User: The target is an archaeal universal stress protein: MKILLGVGGSDHSRRALEETADRVRETGDELTVAIFRSEAVEAPLTDIEADVDEVLETHDVTAEVTRVSGHPGGELVTLADQEGYDRLVIGGGTRSPLGKIQLGSVAEFVVLNAETPVTLIR
The starting binder is: SALEDFKEAMNATPSYGDSPDRIDLPPSSPVAKKFRKKARKIIKKINKTPKSDKKARAKLREKLLDAISEFLTEVEELQAELRAQ

Folding the sequences together gives this model.
Amino acid sequence: MKILLGVGGSDHSRRALEETADRVRETGDELTVAIFRSEAVEAPLTDIEADVDEVLETHDVTAEVTRVSGHPGGELVTLADQEGYDRLVIGGGTRSPLGKIQLGSVAEFVVLNAETPVTLIR
Amino acid sequence: SALEDFKEAMNATPSYGDSPDRIDLPPSSPVAKKFRKKARKIIKKINKTPKSDKKARAKLREKLLDAISEFLTEVEELQAELRAQ
């Protein structure tokens, strides 16, 4: 399976990265990690990329790491469709104390627009 | 039924594996198509609402967020029903 994982530096992104790395190590699936900046996270892309590299190394997983710019949700959806990914994975979808499922802006765009099957990891 | 249609859409896509910690969205499913049609209507109303009308835009934004949460809850429930079979 060919997996595209979006990572924006949030705690949800880190959990999604760790879970996906574990899965890829077990299944041998092809993984690409697309790193983006979001309004909710101040970290520069270089810091996010370093965190991704560390998790991949810790999990003994080889993956392509790429940066997306511009409109991150749009770039993720386009990349998943144009490069023939089987699944687009992104962190999000936890419940608020009032029981509503919440998404960040990038995950919201992905849910609204992706033609590729989406997995939300919460 | 909604469950049988969702099951067919899930089976038409490569499996990521099932877990209650995940929400899997098959975009071809009728539940996803219906949600996106509803969401696009709300987004059109937002886009037609002047940015100076903060109250109206906030109300429409809340309506969109509610629609998203309801959709994802429905998907989560359908996944749980498939797990129970």

Model: All structures and binding changes here are computed rather than measured, reflecting how each variant's predicted interface is rated.

User: What does R22K+R36G+A67N do to the binder?

Model: It scores far below the starting design, which remains the incumbent. Binder R36 hydrogen-bonds to the backbone of target V111, L112 and A114, and glycine loses all of this, a likely cost. K22 keeps the salt bridge to target E19 but sits near the like-charged target R23. Position 67 makes no steady contact either way.

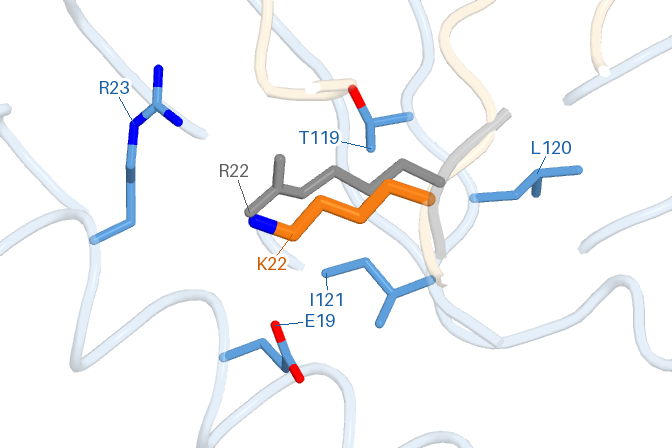
R22K near target E19 and R23, with the old side chain gray, the new one orange and target residues blue. Each close-up shows one of several predicted models, with close polar atoms joined by dashes; the description keeps to bonds found in a majority of the models.

User: How about D24E+L25E+L65I?

Model: This mutant scores below the incumbent. In the binder's strand, E25 keeps the backbone pairing with target V118 but loses leucine's packing against V111 and V118, a greasy patch that probably disfavors a charge. E24 drops the salt bridge to target R87, while position 65 stays peripheral.

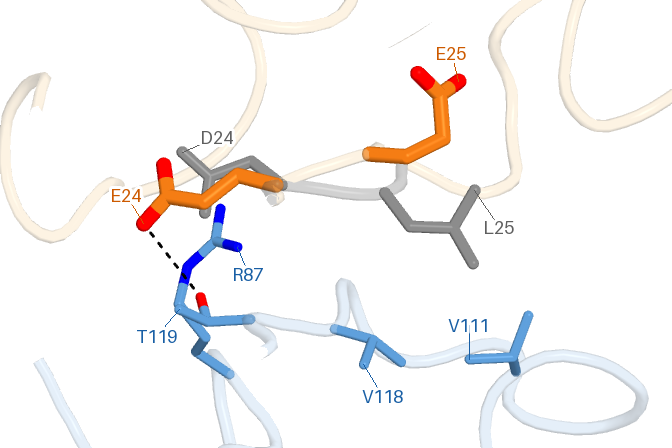
L25E and D24E with target R87, V111, V118 and T119.

User: And R22S+R61V+D66E?

Model: It falls far below the incumbent. Binder R22 and R61 give up their salt bridges to target E19 and E108, whereas E66 preserves the one to target K100. The lost charge pairs are the likeliest cause, though their effects cannot be separated.

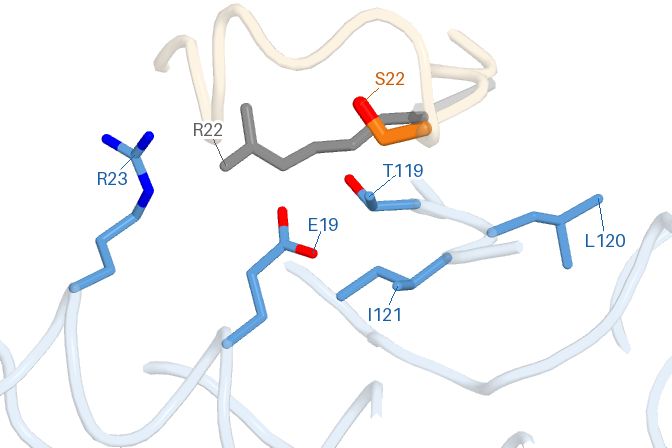
R22S with target E19, T119 and I121.

User: What happens with I23R+F35L+L65F?

Model: The result is far below the incumbent. Binder I23 rests against target L120 and R122. Arginine there reaches the target's G93 backbone but brings positive charge near R95 and R122, which probably repel it. L35 also loses target V111, while F65 gains contact with target K100 and Q102.

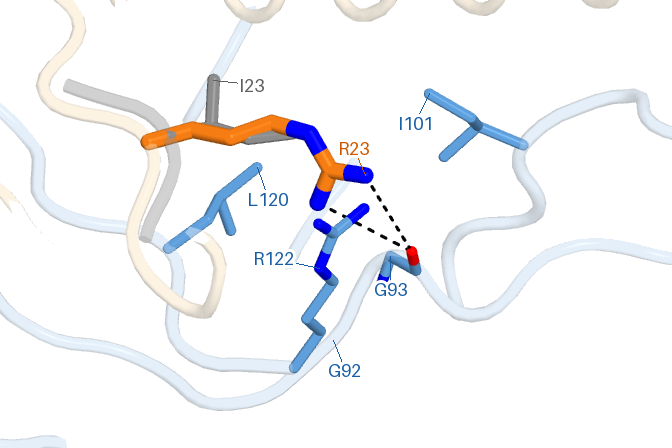
I23R with target G93, L120 and R122.

User: What about S15A+Y16L+F35Y?

Model: It scores about level with the incumbent, which stays. In the binder's loop, L16 retains target V89 and T119 but loses the ring's wider contacts, and position 15 remains marginal. Y35 leaves target V111 and L112. Binder A39 and I68 pick up L112, which may offset the losses.

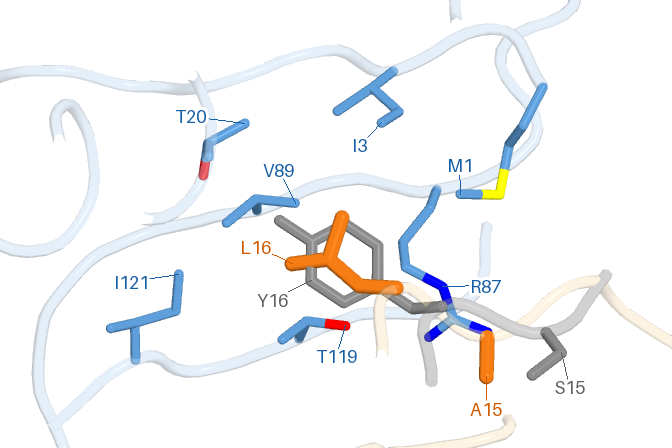
Y16L and S15A with target I3, T20, R87, V89 and T119.

User: How does L25F+D66Y+S69K fare?

Model: It roughly ties the incumbent and is not kept. F25 covers target V111 and V118 as leucine does. Y66 loses the salt bridge to target K100, and K69 keeps its bond to the target's I101 backbone. New packing elsewhere, including binder L72 against target V111, may compensate.

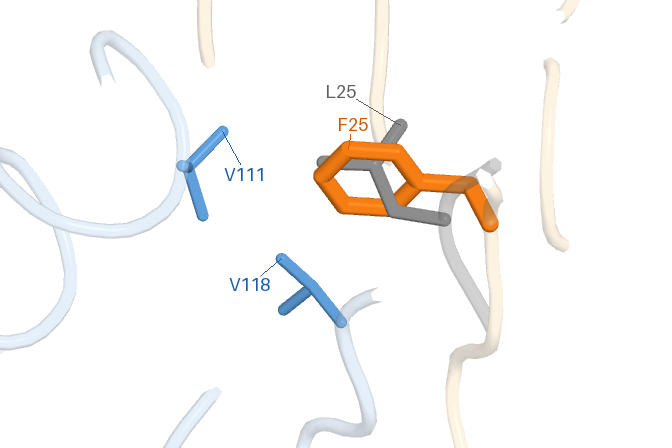
L25F with target V111 and V118.

User: And Y16F+L25F+F35W?

Model: This one scores above the incumbent and replaces it. F16 gives up the hydroxyl's bond to target T20 but packs against T20 and I121, while retaining I3, R23, R87, V89 and T119. A plain ring plausibly suits this largely nonpolar pocket. F25 holds target V111 and V118, and W35 has no steady contact. All three mutations carry forward, with none individually credited.

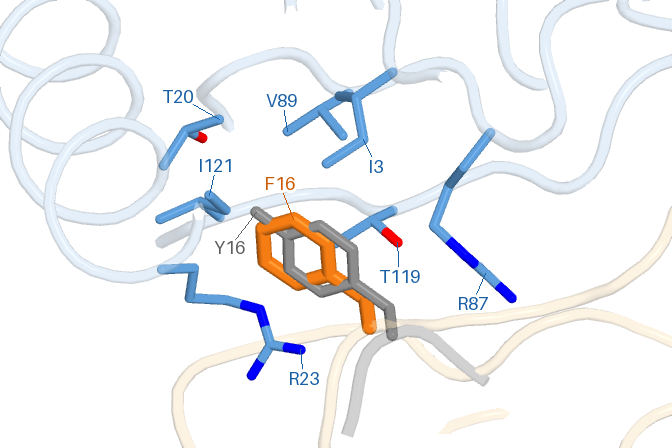
Y16F among target I3, T20, V89, T119 and I121.

User: What does D21G+F25Y+L65F do?

Model: It scores below the new incumbent, and the contacts do not explain why. G21 keeps the backbone pairing with target R122, F65 only grazes target E108, and Y25 retains its packing while adding a hydrogen bond to the target's V111 backbone.

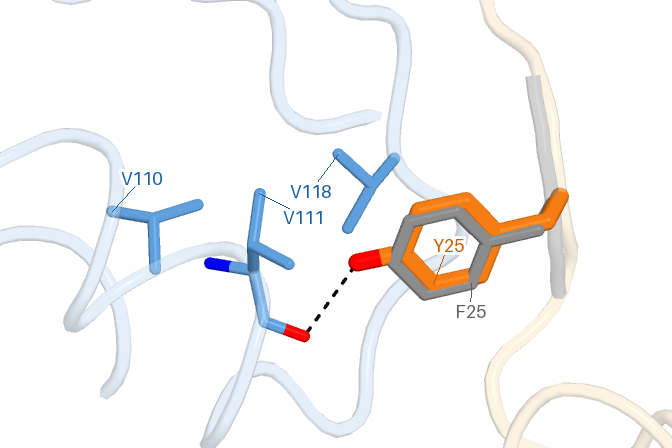
F25Y with target V110, V111 and V118.

User: How about D21N+R36A+R61L?

Model: That lands far below the incumbent. A36 cannot reach the target backbone around V111 to A114, where a helix ends and exposed carbonyls should welcome arginine. L61 loses the salt bridge to target E108. Since N21 keeps its backbone pairing, the missing arginines probably account for the drop.

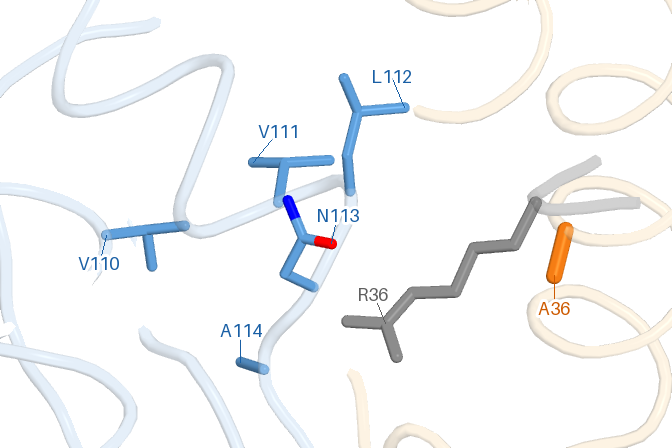
R36A with target V111, L112, N113 and A114.

User: And D24E+F25Q+I43T?

Model: The mutant comes in below the incumbent. E24 preserves its links to target R87 and T119 this time, but Q25 stops packing on target V111 and V118, and T43 loses a faint touch on target L112. As with glutamate, a flexible polar side chain at 25 seems a poor match for the valines.

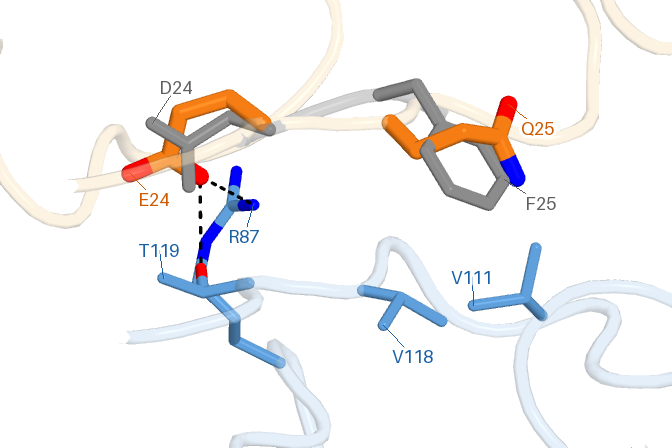
D24E and F25Q with target R87, V111, V118 and T119.

User: What comes of D66Q+T73Q+E76Q?

Model: It scores far below the incumbent. On the binder's third helix, D66 forms a salt bridge with target K100, and E76 with target R95 and R122. The glutamines leave only hydrogen bonds to K100 and R95, and position 73 stays marginal. An earlier mutant loses the D66 bridge without a net penalty, so the charge at 76 may matter more.

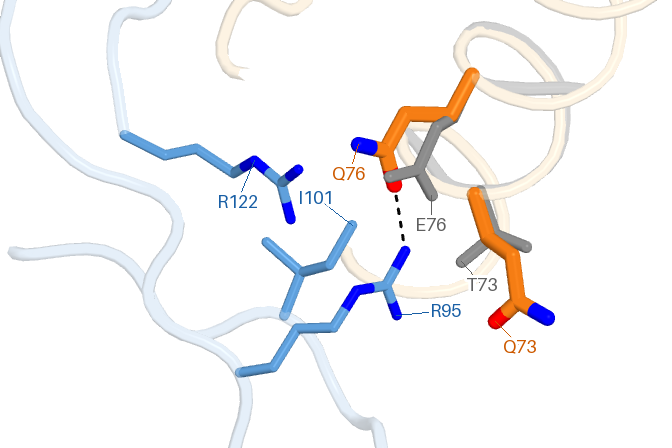
E76Q and T73Q with target R95, I101 and R122.

User: What about D21A+F25D+E76K?

Model: It ends up far below the incumbent. The prediction cannot place this binder reliably, so its contacts are unknown. Judging from the incumbent, D25 would put a charge against the target's valines and K76 would face target R95 and R122, both plausibly unfavorable.

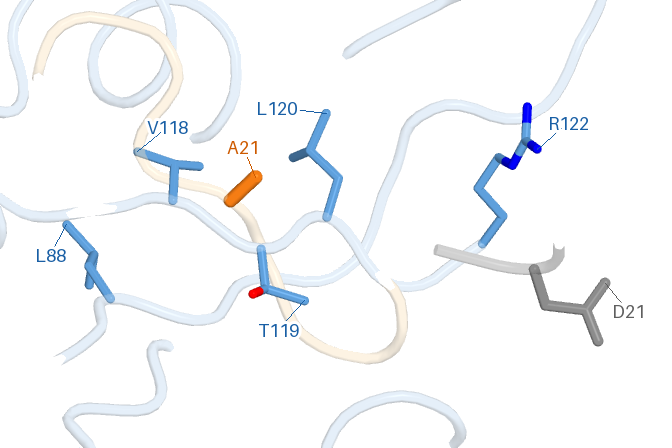
D21A near target L120 and R122, with the mutant laid onto the incumbent's pose.

User: How does R22F+R61W+S69F do?

Model: This also scores far below the incumbent. F22 lies against target T119 and I121, and F69 against target K100 and I101. However, the salt bridges to target E19 and E108 disappear, as does the hydrogen bond to the I101 backbone. Aromatic bulk apparently cannot replace these polar links.

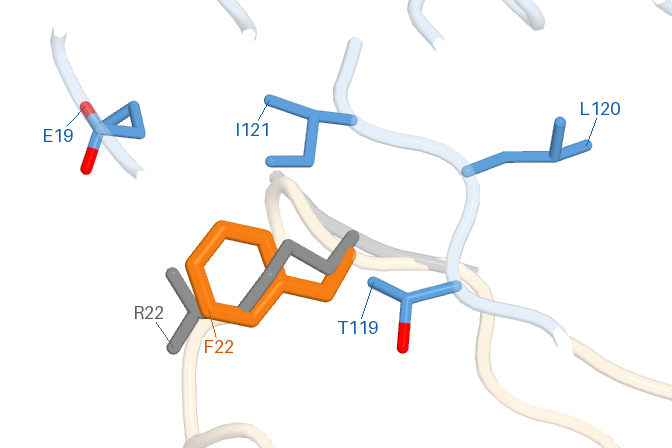
R22F with target E19, T119 and I121.

User: And D24Q+W35F+S69D?

Model: It scores above the incumbent and takes its place, so all three mutations are kept. Restored F35 packs on target V111 and L112 again. Q24 trades the salt bridge with target R87 for a hydrogen bond and retains T119. D69 keeps the bond to the target's I101 backbone and lies against K100, where a negative charge is plausibly welcome. Any of these could contribute.

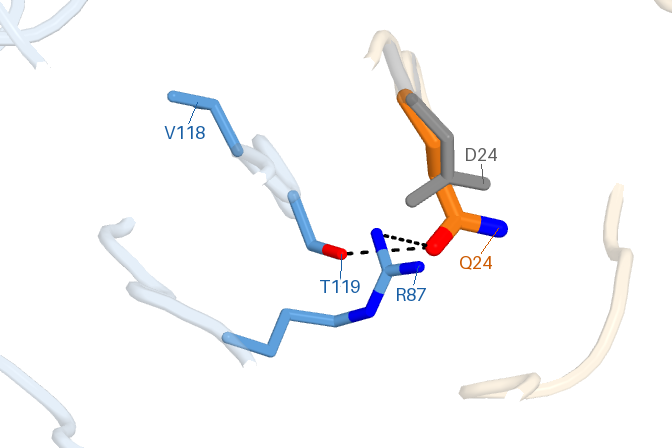
D24Q with target R87, V118 and T119.

User: What does S15V+F16H+R36K give?

Model: A score below the new incumbent's. The smaller, more polar H16 touches only T20 and R23 in the target's pocket. K36 keeps just the bond to the target's A114 backbone, and V15 loses a backbone bond to target R23. Thinner contact at both sites probably explains the decline.

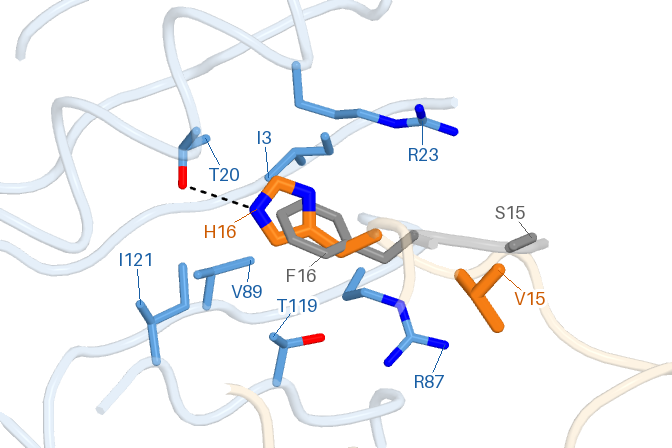
F16H and S15V with target I3, T20, R23 and V89.

User: How about T13V+P20D+D21N?

Model: It scores about the same, so the incumbent stays. V13 loses a hydrogen bond to target R87, while N21 replaces a like-charge encounter with target E19 by a hydrogen bond. Binder positions 20 and 21 still hold target R122 through their backbones, which may explain the tolerance.

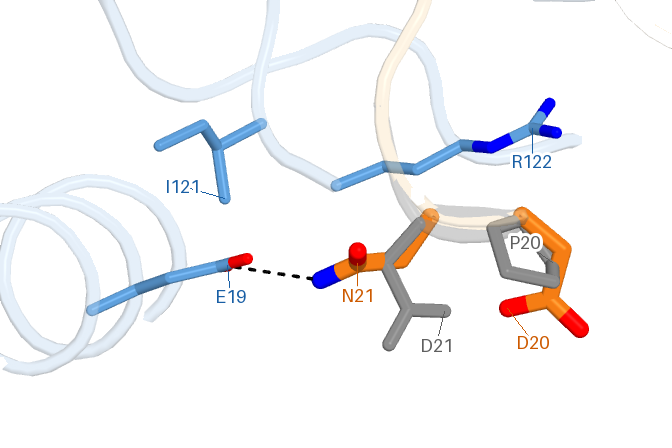
D21N and P20D with target E19, I121 and R122.

User: And Q24F+F25Y+D66W?

Model: This mutant ranks below the incumbent. F24 and W66 offer packing in place of hydrogen bonds to target R87 and T119 and the salt bridge to target K100. Y25 bonds to the target's V111 backbone but no longer packs on that residue. The lost polar pairings may outweigh the added surface.

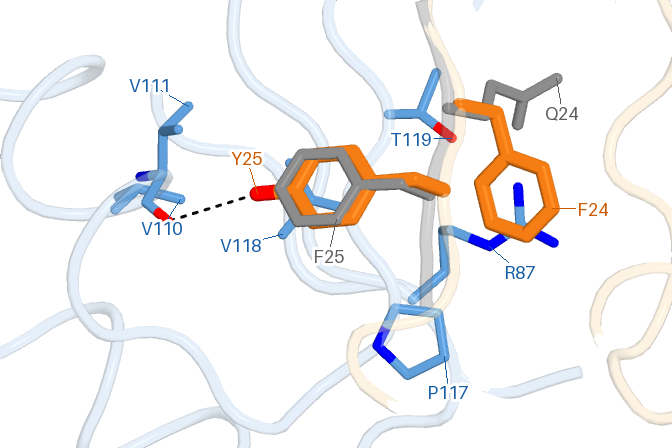
F25Y and Q24F with target R87, V111, V118 and T119.

User: What happens with Q24M+F71M+L72V?

Model: It drops far below the incumbent. Binder L72 spans target I101, L103 and L120, but the shorter valine reaches only I101. M24 loses the hydrogen bonds to target R87 and T119. M71 still touches target V111, although binder F35 comes away from V111 and L112. Both looser packing and lost bonds are plausible causes.

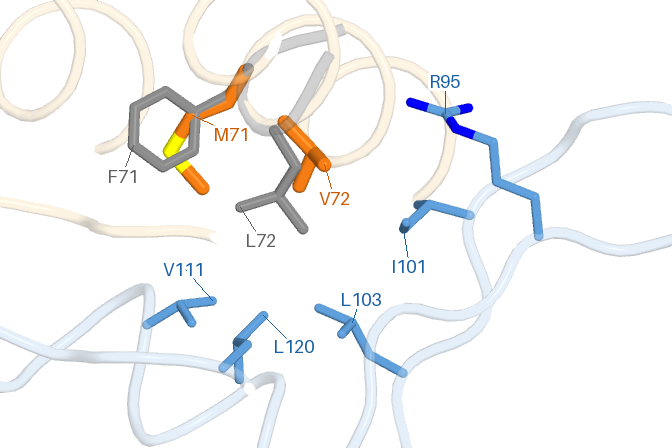
L72V and F71M with target I101, L103, V111 and L120.

User: What about F16Y+L64V+L72H?

Model: It scores below the incumbent. Y16 regains the hydrogen bond to target T20 but loses I121. H72 touches target I101 and R122 while leaving L103 and L120, again suggesting that leucine fits this nonpolar patch better. Position 64 only brushes target E108 either way.

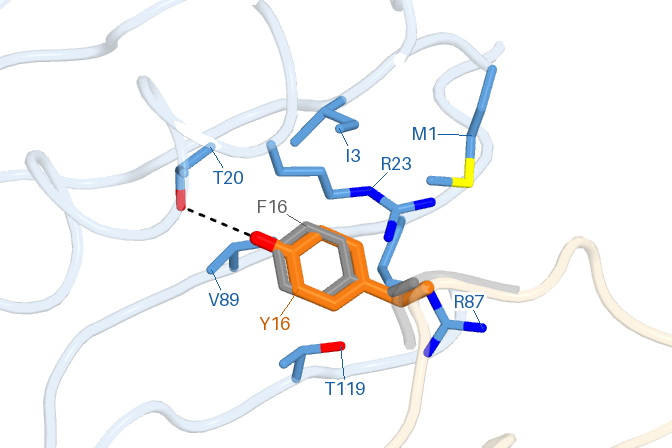
F16Y with target I3, T20, R23, V89 and T119.

User: Which design is best overall?

Model: The incumbent, which carries Y16F+D24Q+L25F+S69D and scores far above the start, with a confidently predicted interface. Its sequence is: SALEDFKEAMNATPSFGDSPDRIQFPPSSPVAKKFRKKARKIIKKINKTPKSDKKARAKLREKLLDAIDEFLTEVEELQAELRAQ

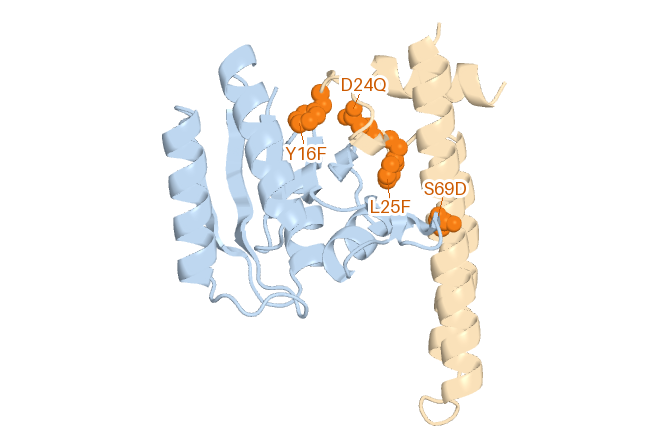
The whole final complex, with the target pale blue, the binder pale orange and side chains that differ from the start as orange spheres.

User: What does this target want from a binder?

Model: The predictions favor a binder segment whose backbone at 21, 23 and 25 pairs with target R122, L120 and V118, flanked by nonpolar side chains. Binder F16 fills the pocket around target I3, V89 and I121. F25 and F35 cover the patch formed by target V111, L112 and V118, while I23 and L72 meet target L120.

Around that core, they favor binder arginines at 22 and 61 for target E19 and E108, and at 36 for the backbone at the target's helix end. Acidic residues at binder 66, 69 and probably above all 76 suit target K100, R95 and R122, and a hydrogen-bonding residue such as Q24 suits target R87 and T119.

Designs tend to score lower when they remove those arginines, put positive charge at 23 or 76, make 25 polar, or replace L72. Because the mutations come in groups, each single-position preference remains an inference.